The target was spore coat protein E from Bacilli, a protein involved in assembling the protective coat of the bacterial spore. The sequence used may represent only one domain of it.

Target sequence: MKYTRQIVTKAVVAKGKKRAEASETLRPPNNPSSILGCWVINHTHQAKKHGKFVEVSGKYDINVWYAHHDHSKTSVFSETVPYRERIKLHYREDDSQGVEDIHVRVIQQPNCTEAIITPDGEQFKVTVERELHAEVVGETTVVIQVQPGDYEEEWSYKDESSSSSSTSTFSDAKESSSFS

The site lay mainly across the target's β-strands, which presented aromatic and aliphatic side chains among polar groups. It was approached by a minibinder of 63 residues with two helices.

Starting binder sequence: NEEELEFEFDFKKFLEFLKKQLKKMEKRAKEDDPEDYEQQFEQFAKAAKKFAKKAKEYAKENQ

The predicted pose of the binder on its target:
Amino acid sequence: MKYTRQIVTKAVVAKGKKRAEASETLRPPNNPSSILGCWVINHTHQAKKHGKFVEVSGKYDINVWYAHHDHSKTSVFSETVPYRERIKLHYREDDSQGVEDIHVRVIQQPNCTEAIITPDGEQFKVTVERELHAEVVGETTVVIQVQPGDYEEEWSYKDESSSSSSTSTFSDAKESSSFS
Amino acid sequence: NEEELEFEFDFKKFLEFLKKQLKKMEKRAKEDDPEDYEQQFEQFAKAAKKFAKKAKEYAKENQ
């Protein structure tokens, strides 16, 4: 015989993910001879929910280590680049209720995947790739299976003074969520 | 010999630049989301290791 109980818990009620690629054109103060390296740091982001989307606004610093003056000198050129993107949310049916919290996790930090010198020899074209995961946490009702035992779910319904009581346990279920 | 000194000087400047970026990230770790910072730090550390190796190769090529 199966025994079940309803619990109210905070859980992930919607998810979305997006891998994005962006190309940026950067103009260093010296005409580059070659690119020695490219890396991205200082990524920050914030998110807002817009109906079925999460809008993420962020920024990061692109750094390009390059040779110039016919390979006789090297420098690092740095530039802060803003971005904005939308991540579509997929809701579980009948799961969204009450206050919703938006969480964006960075699955892959912005990373330089390609950096080349433009044909005119004056600029860098840098490709940056990132992957973001959005989750919405809200209240939901879950039915769990419990083991038979000394605990019986029993409600005592007395007239006027039914406050003496067998209290059914309503437990915290956050632990079963993939919520950060 | 003048060419050698110039390349060596640029290599040391490059390493100092990377150290400054690392120090900034460490300060941020004390103020921001530790998990996100750890991810960014690992990515930077990987890149810095690669670029330190490349800087050695570049210095050899221009001796």

Every structure and binding outcome described here came from prediction, and none from measurement. Each design was made from the running best, initially the starting binder, and compared with it.

The first design changed aspartate 10 to tyrosine, arginine 28 to tyrosine and alanine 47 to glycine. Asp10 had hydrogen-bonded to the backbone of target Thr74, Arg28 had grazed target Asn42 and Thr44, and Ala47 had no steady contact. This binder was predicted to underperform the running best by a wide margin. It could not be placed confidently on the target. A lost hydrogen bond or a helix loosened by glycine may have contributed.

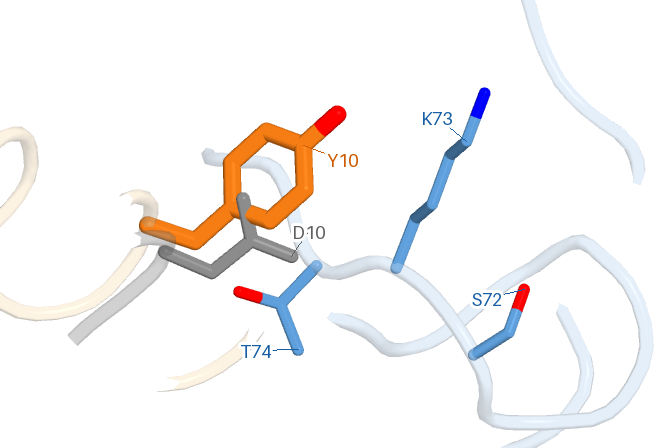
Aspartate 10 to tyrosine, overlaid on the earlier pose, with the old side chain gray, the new one orange and target Ser72, Lys73 and Thr74 blue. These views use one predicted model apiece and draw its polar contacts as dashes; the description keeps to bonds found in a majority of the models.

The next design changed leucine 18 to valine and glutamine 39 to methionine. Leu18 had rested on target Trp39, while Gln39 had hydrogen-bonded to target Gln109 and the backbone of Val106 and Ile107. Given these mutations, the model expected diminished binding. The shorter Val18 no longer reached the tryptophan, and Met39 lay against Gln109 without hydrogen bonds. Either loss could have mattered.

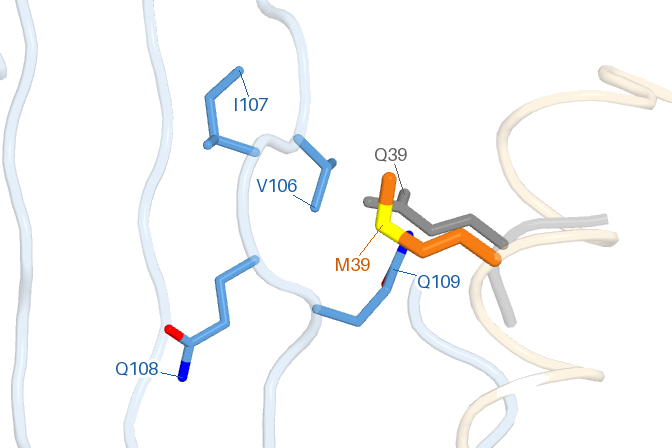
Glutamine 39 to methionine, beside target Val106, Ile107 and Gln109.

Phenylalanine 17 to lysine, glutamine 21 to glutamate and aspartate 36 to tyrosine followed. On the target, Phe17 had covered Trp39 and Val76, Gln21 had hydrogen-bonded to Trp39 and Asn63 while touching Ile41, and Asp36 had bonded to Gln109. The computed verdict was strongly destabilizing for binding. No reliable pose emerged, possibly because new charges had been placed against a largely nonpolar surface.

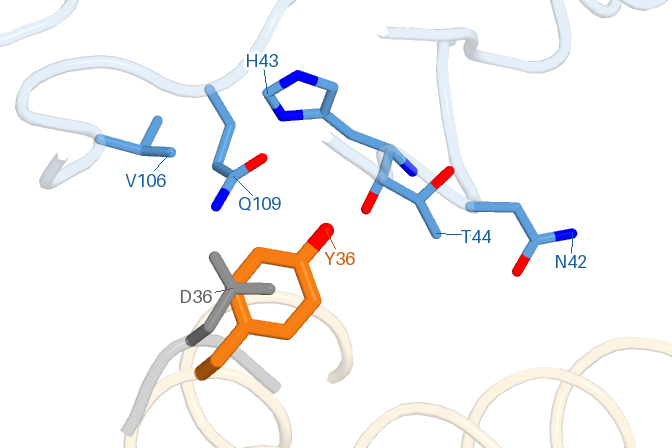
Aspartate 36 to tyrosine, overlaid on the earlier pose near target His43, Val106 and Gln109.

Another variant combined glutamine 21 to methionine, glutamate 35 to glutamine and glutamine 40 to histidine. Glu35 had no steady partner, whereas Gln21 bonded to target Trp39 and Asn63, and Gln40 to the backbone of target Asn42 and His43. Against the running best, its predicted binding was judged far worse. Its placement was uncertain. Methionine could not reproduce an amide's hydrogen bonds, and histidine may have had the wrong geometry for the backbone.

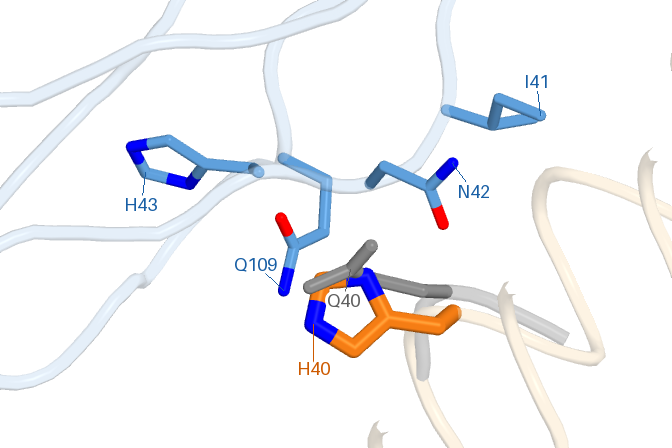
Glutamine 40 to histidine, near target Asn42, His43 and Gln109.

Phenylalanine 7 to aspartate was then paired with glutamine 21 to isoleucine. Phe7 had only brushed target Ser72, while Gln21 sat among target Trp39, Ile41 and Asn63. The pair greatly weakened predicted affinity and left no trustworthy pose. Acidic and hydrophobic replacements for Gln21 had now fared alike, suggesting a need for its amide, which both donates and accepts hydrogen bonds. None had been tested alone, however.

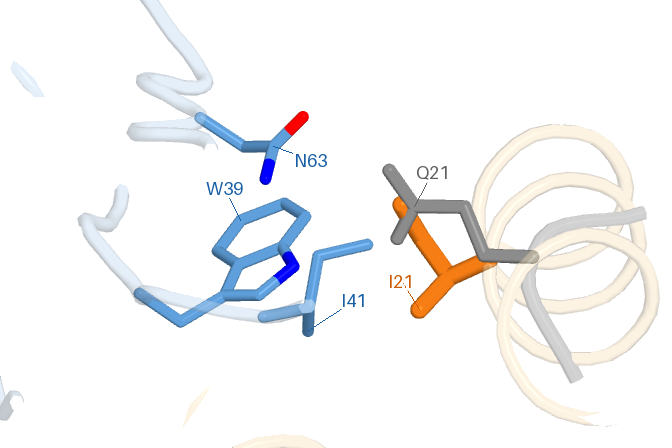
Glutamine 21 to isoleucine, beside target Trp39, Ile41 and Asn63.

A further design changed glutamate 6 to glutamine, phenylalanine 14 to leucine and tyrosine 58 to phenylalanine. On the target, Glu6 had touched Lys73, Phe14 had spanned Trp39, Trp65 and Val76, and Tyr58 had lain against Leu36 and Thr74 while bonding to the His71 backbone. Modelled binding was improved, and this design became the running best. Gln6 kept its contact and Leu14 retained only Trp65. Phe58 gave up the hydrogen bond but packed among Leu36, Ala67, His71 and Thr74, suggesting that this pocket suited a nonpolar ring. Binder Ala47 also settled onto target Trp39.

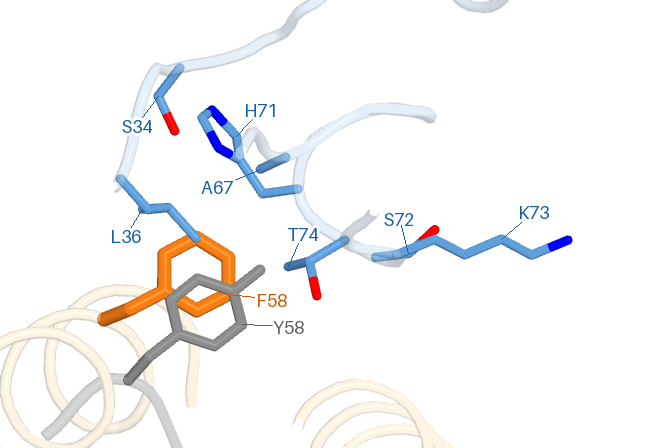
Tyrosine 58 to phenylalanine, among target Leu36, Ala67, His71 and Thr74.

Next came aspartate 36 to glutamate and phenylalanine 51 to isoleucine. Asp36 had bonded to target Gln109, and Phe51 had rested on target Trp39 and Trp65. The binder bearing these mutations outperformed the running best in prediction and replaced it. Ile51 kept both tryptophan contacts, so an aromatic ring appeared unnecessary there. Glu36 hydrogen-bonded to target His45 and packed against it and Val106, a reach probably afforded by its extra methylene.

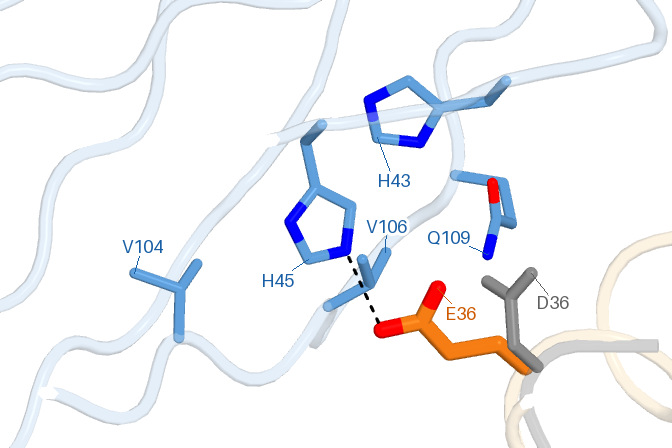
Aspartate 36 to glutamate, near target His45, Val106 and Gln109.

The following design changed leucine 14 to phenylalanine, glutamate 35 to aspartate and glutamate 36 to aspartate. Leu14 had touched target Trp65, Glu35 by now formed a salt bridge with target Arg105, and Glu36 engaged target His45 and Val106. The model expected binding to be diminished. Phe14 regained its broader contacts, but Asp35 lost the salt bridge and Asp36 returned to Gln109. The shorter acids apparently fell short of their partners, although the mutation at 14 may have shared responsibility.

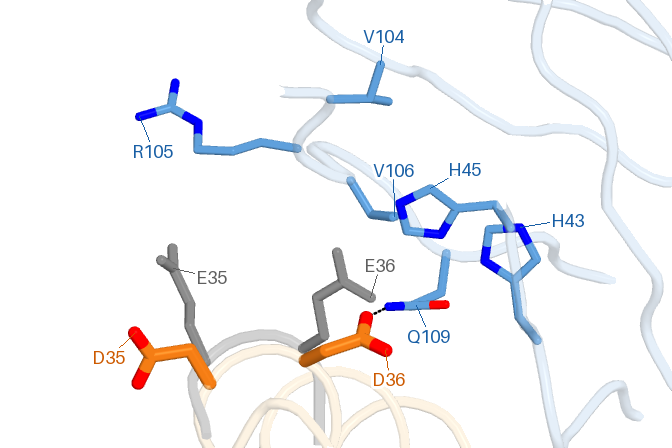
Glutamates 35 and 36 to aspartate, near target His45, Arg105, Val106 and Gln109.

Alanine 47 to isoleucine was combined with phenylalanine 58 to tyrosine. Ala47 had touched target Trp39, and Phe58 had occupied the pocket by target Leu36 and Ala67. The change was computed to destabilize binding. Ile47 still met Trp39 and Tyr58 recovered its bond to the His71 backbone, but binder Gln43 lost its hold on target Val40 and Asn111. The branched isoleucine may have displaced its helix, or the hydroxyl may have been costly to bury.

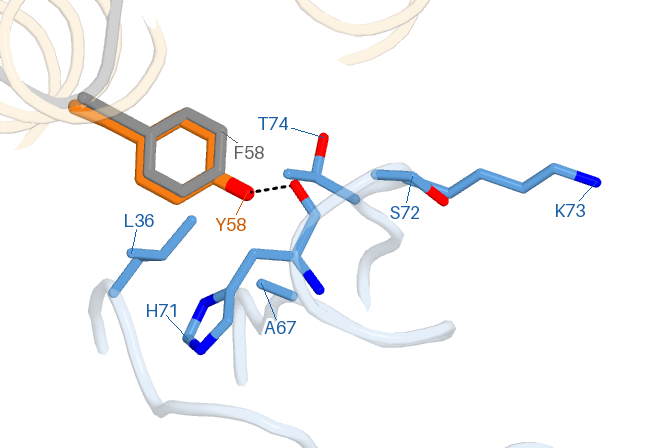
Phenylalanine 58 to tyrosine, among target Leu36, Ala67, His71 and Thr74.

Another design changed leucine 18 to tryptophan and glutamine 39 to phenylalanine. Leu18 had contacted target Trp39, and Gln39 had bonded to target Gln109 and the Val106 backbone. Its predicted binding was judged worse than that of the running best. Trp18 stayed on Trp39, and Phe39 lay along the target from Val106 to Gln109, while binder Glu36 lost its packing on His45 and Val106. As with methionine, nonpolar contact seemed a poor substitute for the hydrogen bonds of Gln39, although position 18 had changed both times.

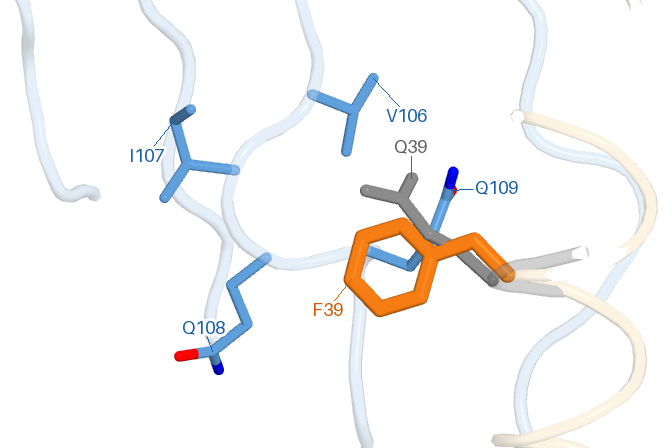
Glutamine 39 to phenylalanine, along target Val106, Ile107, Gln108 and Gln109.

Glutamate 3 to lysine, phenylalanine 7 to leucine and lysine 54 to arginine were introduced together. Only Lys54 had steady contacts, with target Leu36 and Trp65. The mutations improved predicted affinity and were carried forward. Arg54 kept the same partners, Lys3 remained free, Leu7 skimmed target Ser72, and binder Phe11 regained contact with Trp65. A flat guanidinium group can pack well against tryptophan, but these small shifts did not clearly explain the gain.

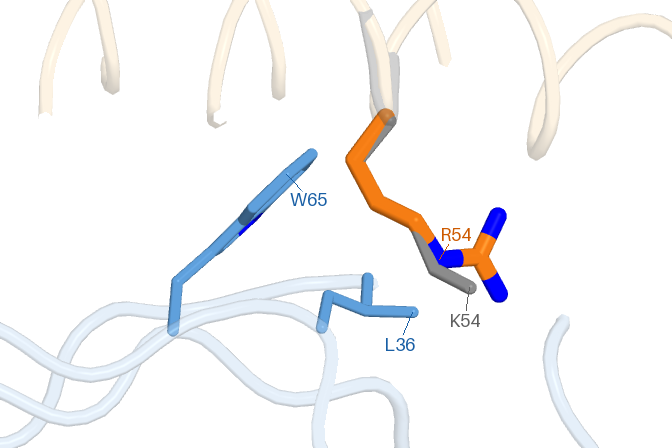
Lysine 54 to arginine, beside target Leu36 and Trp65.

The next design changed phenylalanine 11 to tyrosine, arginine 28 to glutamine and phenylalanine 58 to valine. On the target, Phe11 had met Trp65, Arg28 had grazed Asn42 and Thr44, and Phe58 had filled the pocket by Leu36. Modelled binding was severely impaired. Gln28 gained a hydrogen bond to the target His43 backbone, but Tyr11 and Val58 both lost steady contact. Valine was probably too small for the pocket, and the hydroxyl of Tyr11 may have suited its nonpolar surroundings poorly.

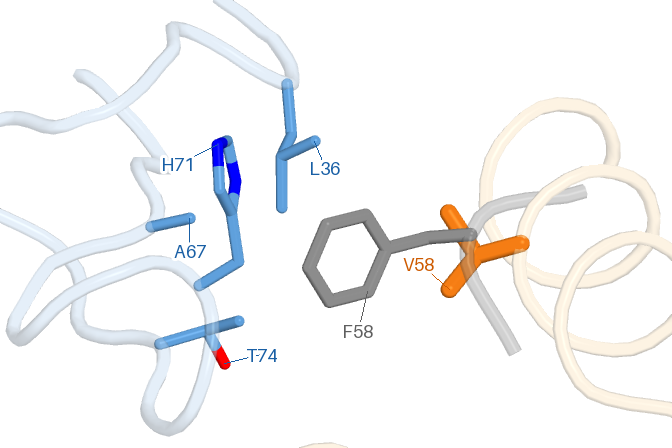
Phenylalanine 58 to valine, near target Leu36, Ala67, His71 and Thr74.

Phenylalanine 9 to lysine, lysine 19 to glutamate and lysine 24 to asparagine came next. Only Lys24 had touched the target, at Asn42. This binder was predicted to perform like the running best, which was retained. None of the new residues made steady contact, but binder Arg28 moved onto Asn42, perhaps compensating for the lost lysine.

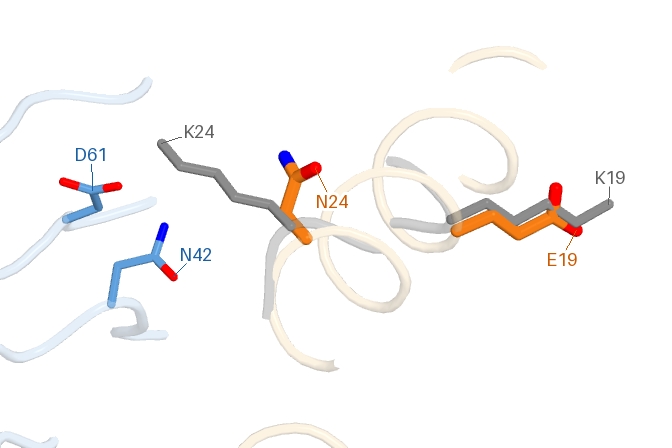
Lysine 24 to asparagine and lysine 19 to glutamate, with target Asn42 and Asp61.

A further design changed alanine 47 to asparagine, lysine 50 to arginine and asparagine 62 to glutamine. Ala47 had rested on target Trp39, Lys50 had been free, and Asn62 had brushed target His71. The model expected essentially unaltered binding, and the mutations were not kept. Asn47 and Gln62 preserved the earlier contacts. Arg50 added a hydrogen bond to the target Cys38 backbone, which apparently contributed little.

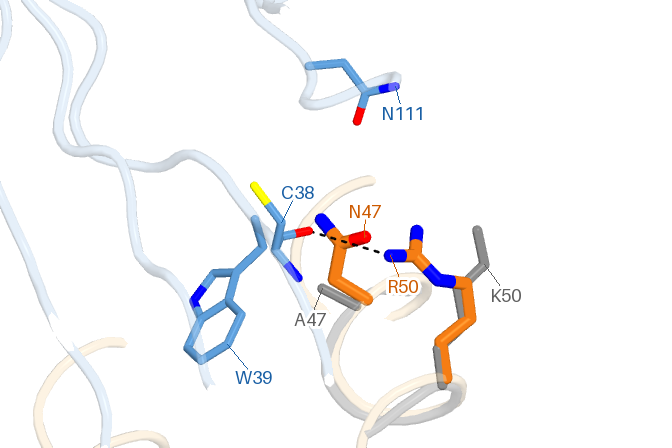
Alanine 47 to asparagine and lysine 50 to arginine, near target Cys38, Trp39 and Asn111.

Alanine 45 to lysine was paired with lysine 50 to arginine, at positions with no steady target contact. The computed verdict was neutral for binding, and the running best stood. Lys45 stayed clear of the target and Arg50 merely grazed target Cys38, suggesting that its earlier hydrogen bond was marginal.

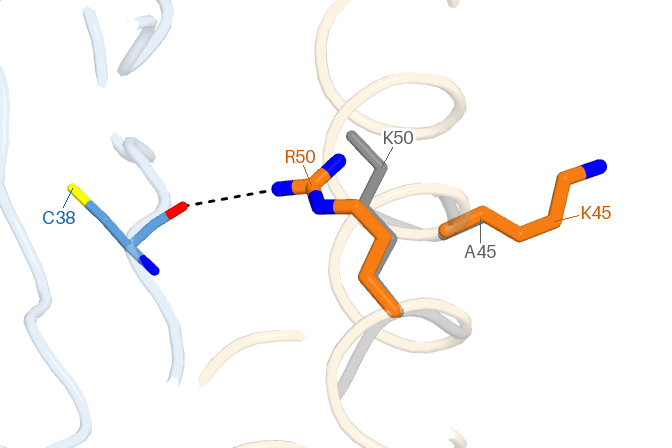
Lysine 50 to arginine and alanine 45 to lysine, with target Cys38.

Phenylalanine 17 to isoleucine was combined with lysine 24 to asparagine and alanine 47 to asparagine. On the target, Phe17 had covered Trp39 and Val76, Lys24 had touched Asn42, and Ala47 had met Trp39. Predicted binding was judged equivalent to that of the running best, which remained in place. Ile17 kept only Val76, Asn24 lost contact and Asn47 stayed on Trp39. Considered with the earlier lysine variant, this suggested that hydrophobicity mattered more than a ring at position 17.

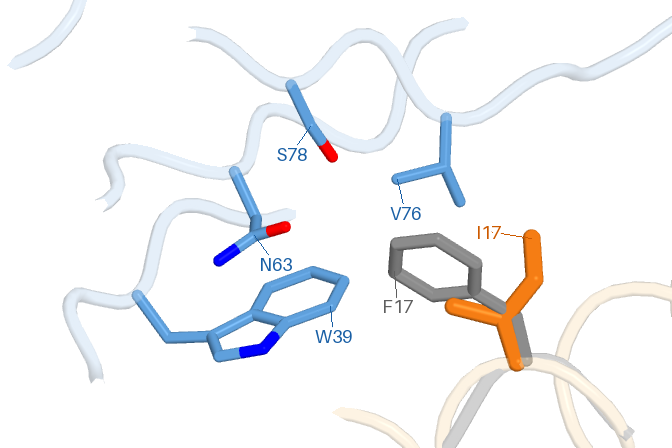
Phenylalanine 17 to isoleucine, near target Trp39, Asn63, Val76 and Ser78.

The best design overall carried Lys3, Gln6, Leu7, Leu14, Glu36, Ile51, Arg54 and Phe58. Its interface was modelled with confidence, and its predicted binding was far better than that of the starting binder.

Final binder sequence: NEKELQLEFDFKKLLEFLKKQLKKMEKRAKEDDPEEYEQQFEQFAKAAKKIAKRAKEFAKENQ

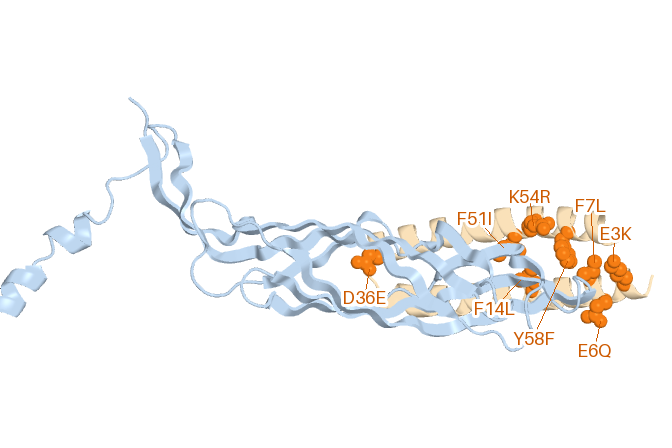
The final complex, with the target pale blue, the binder pale orange and the side chains differing from the start as orange spheres.

Because mutations were always made in groups, the preferences of individual positions remained inferences. The predictions favored hydrophobic cover of target Trp39, Trp65 and Val76 by binder Phe11, Leu14, Phe17, Leu18 and Ile51, with Arg54 alongside and alanine or asparagine at 47. Aliphatic side chains sufficed at 14, 17 and 51, whereas the pocket at target Leu36, Ala67, His71 and Thr74 appeared to prefer phenylalanine at 58.

Beside this patch, the predictions favored hydrogen-bonding side chains: binder Gln21 for target Trp39 and Asn63, Gln39, Gln40 and Gln43 for exposed backbone, and Asp10 for Thr74. Glutamates at 35 and 36 had the length to reach target Arg105 and His45. Peripheral binder positions 9, 19, 24, 45, 50 and 62 tolerated substitution. The predictions argued against replacing Gln21, Gln39 or Gln40, shortening the glutamates, putting charge at 17, placing glycine or isoleucine at 47, or leaving the pocket at 58 unfilled.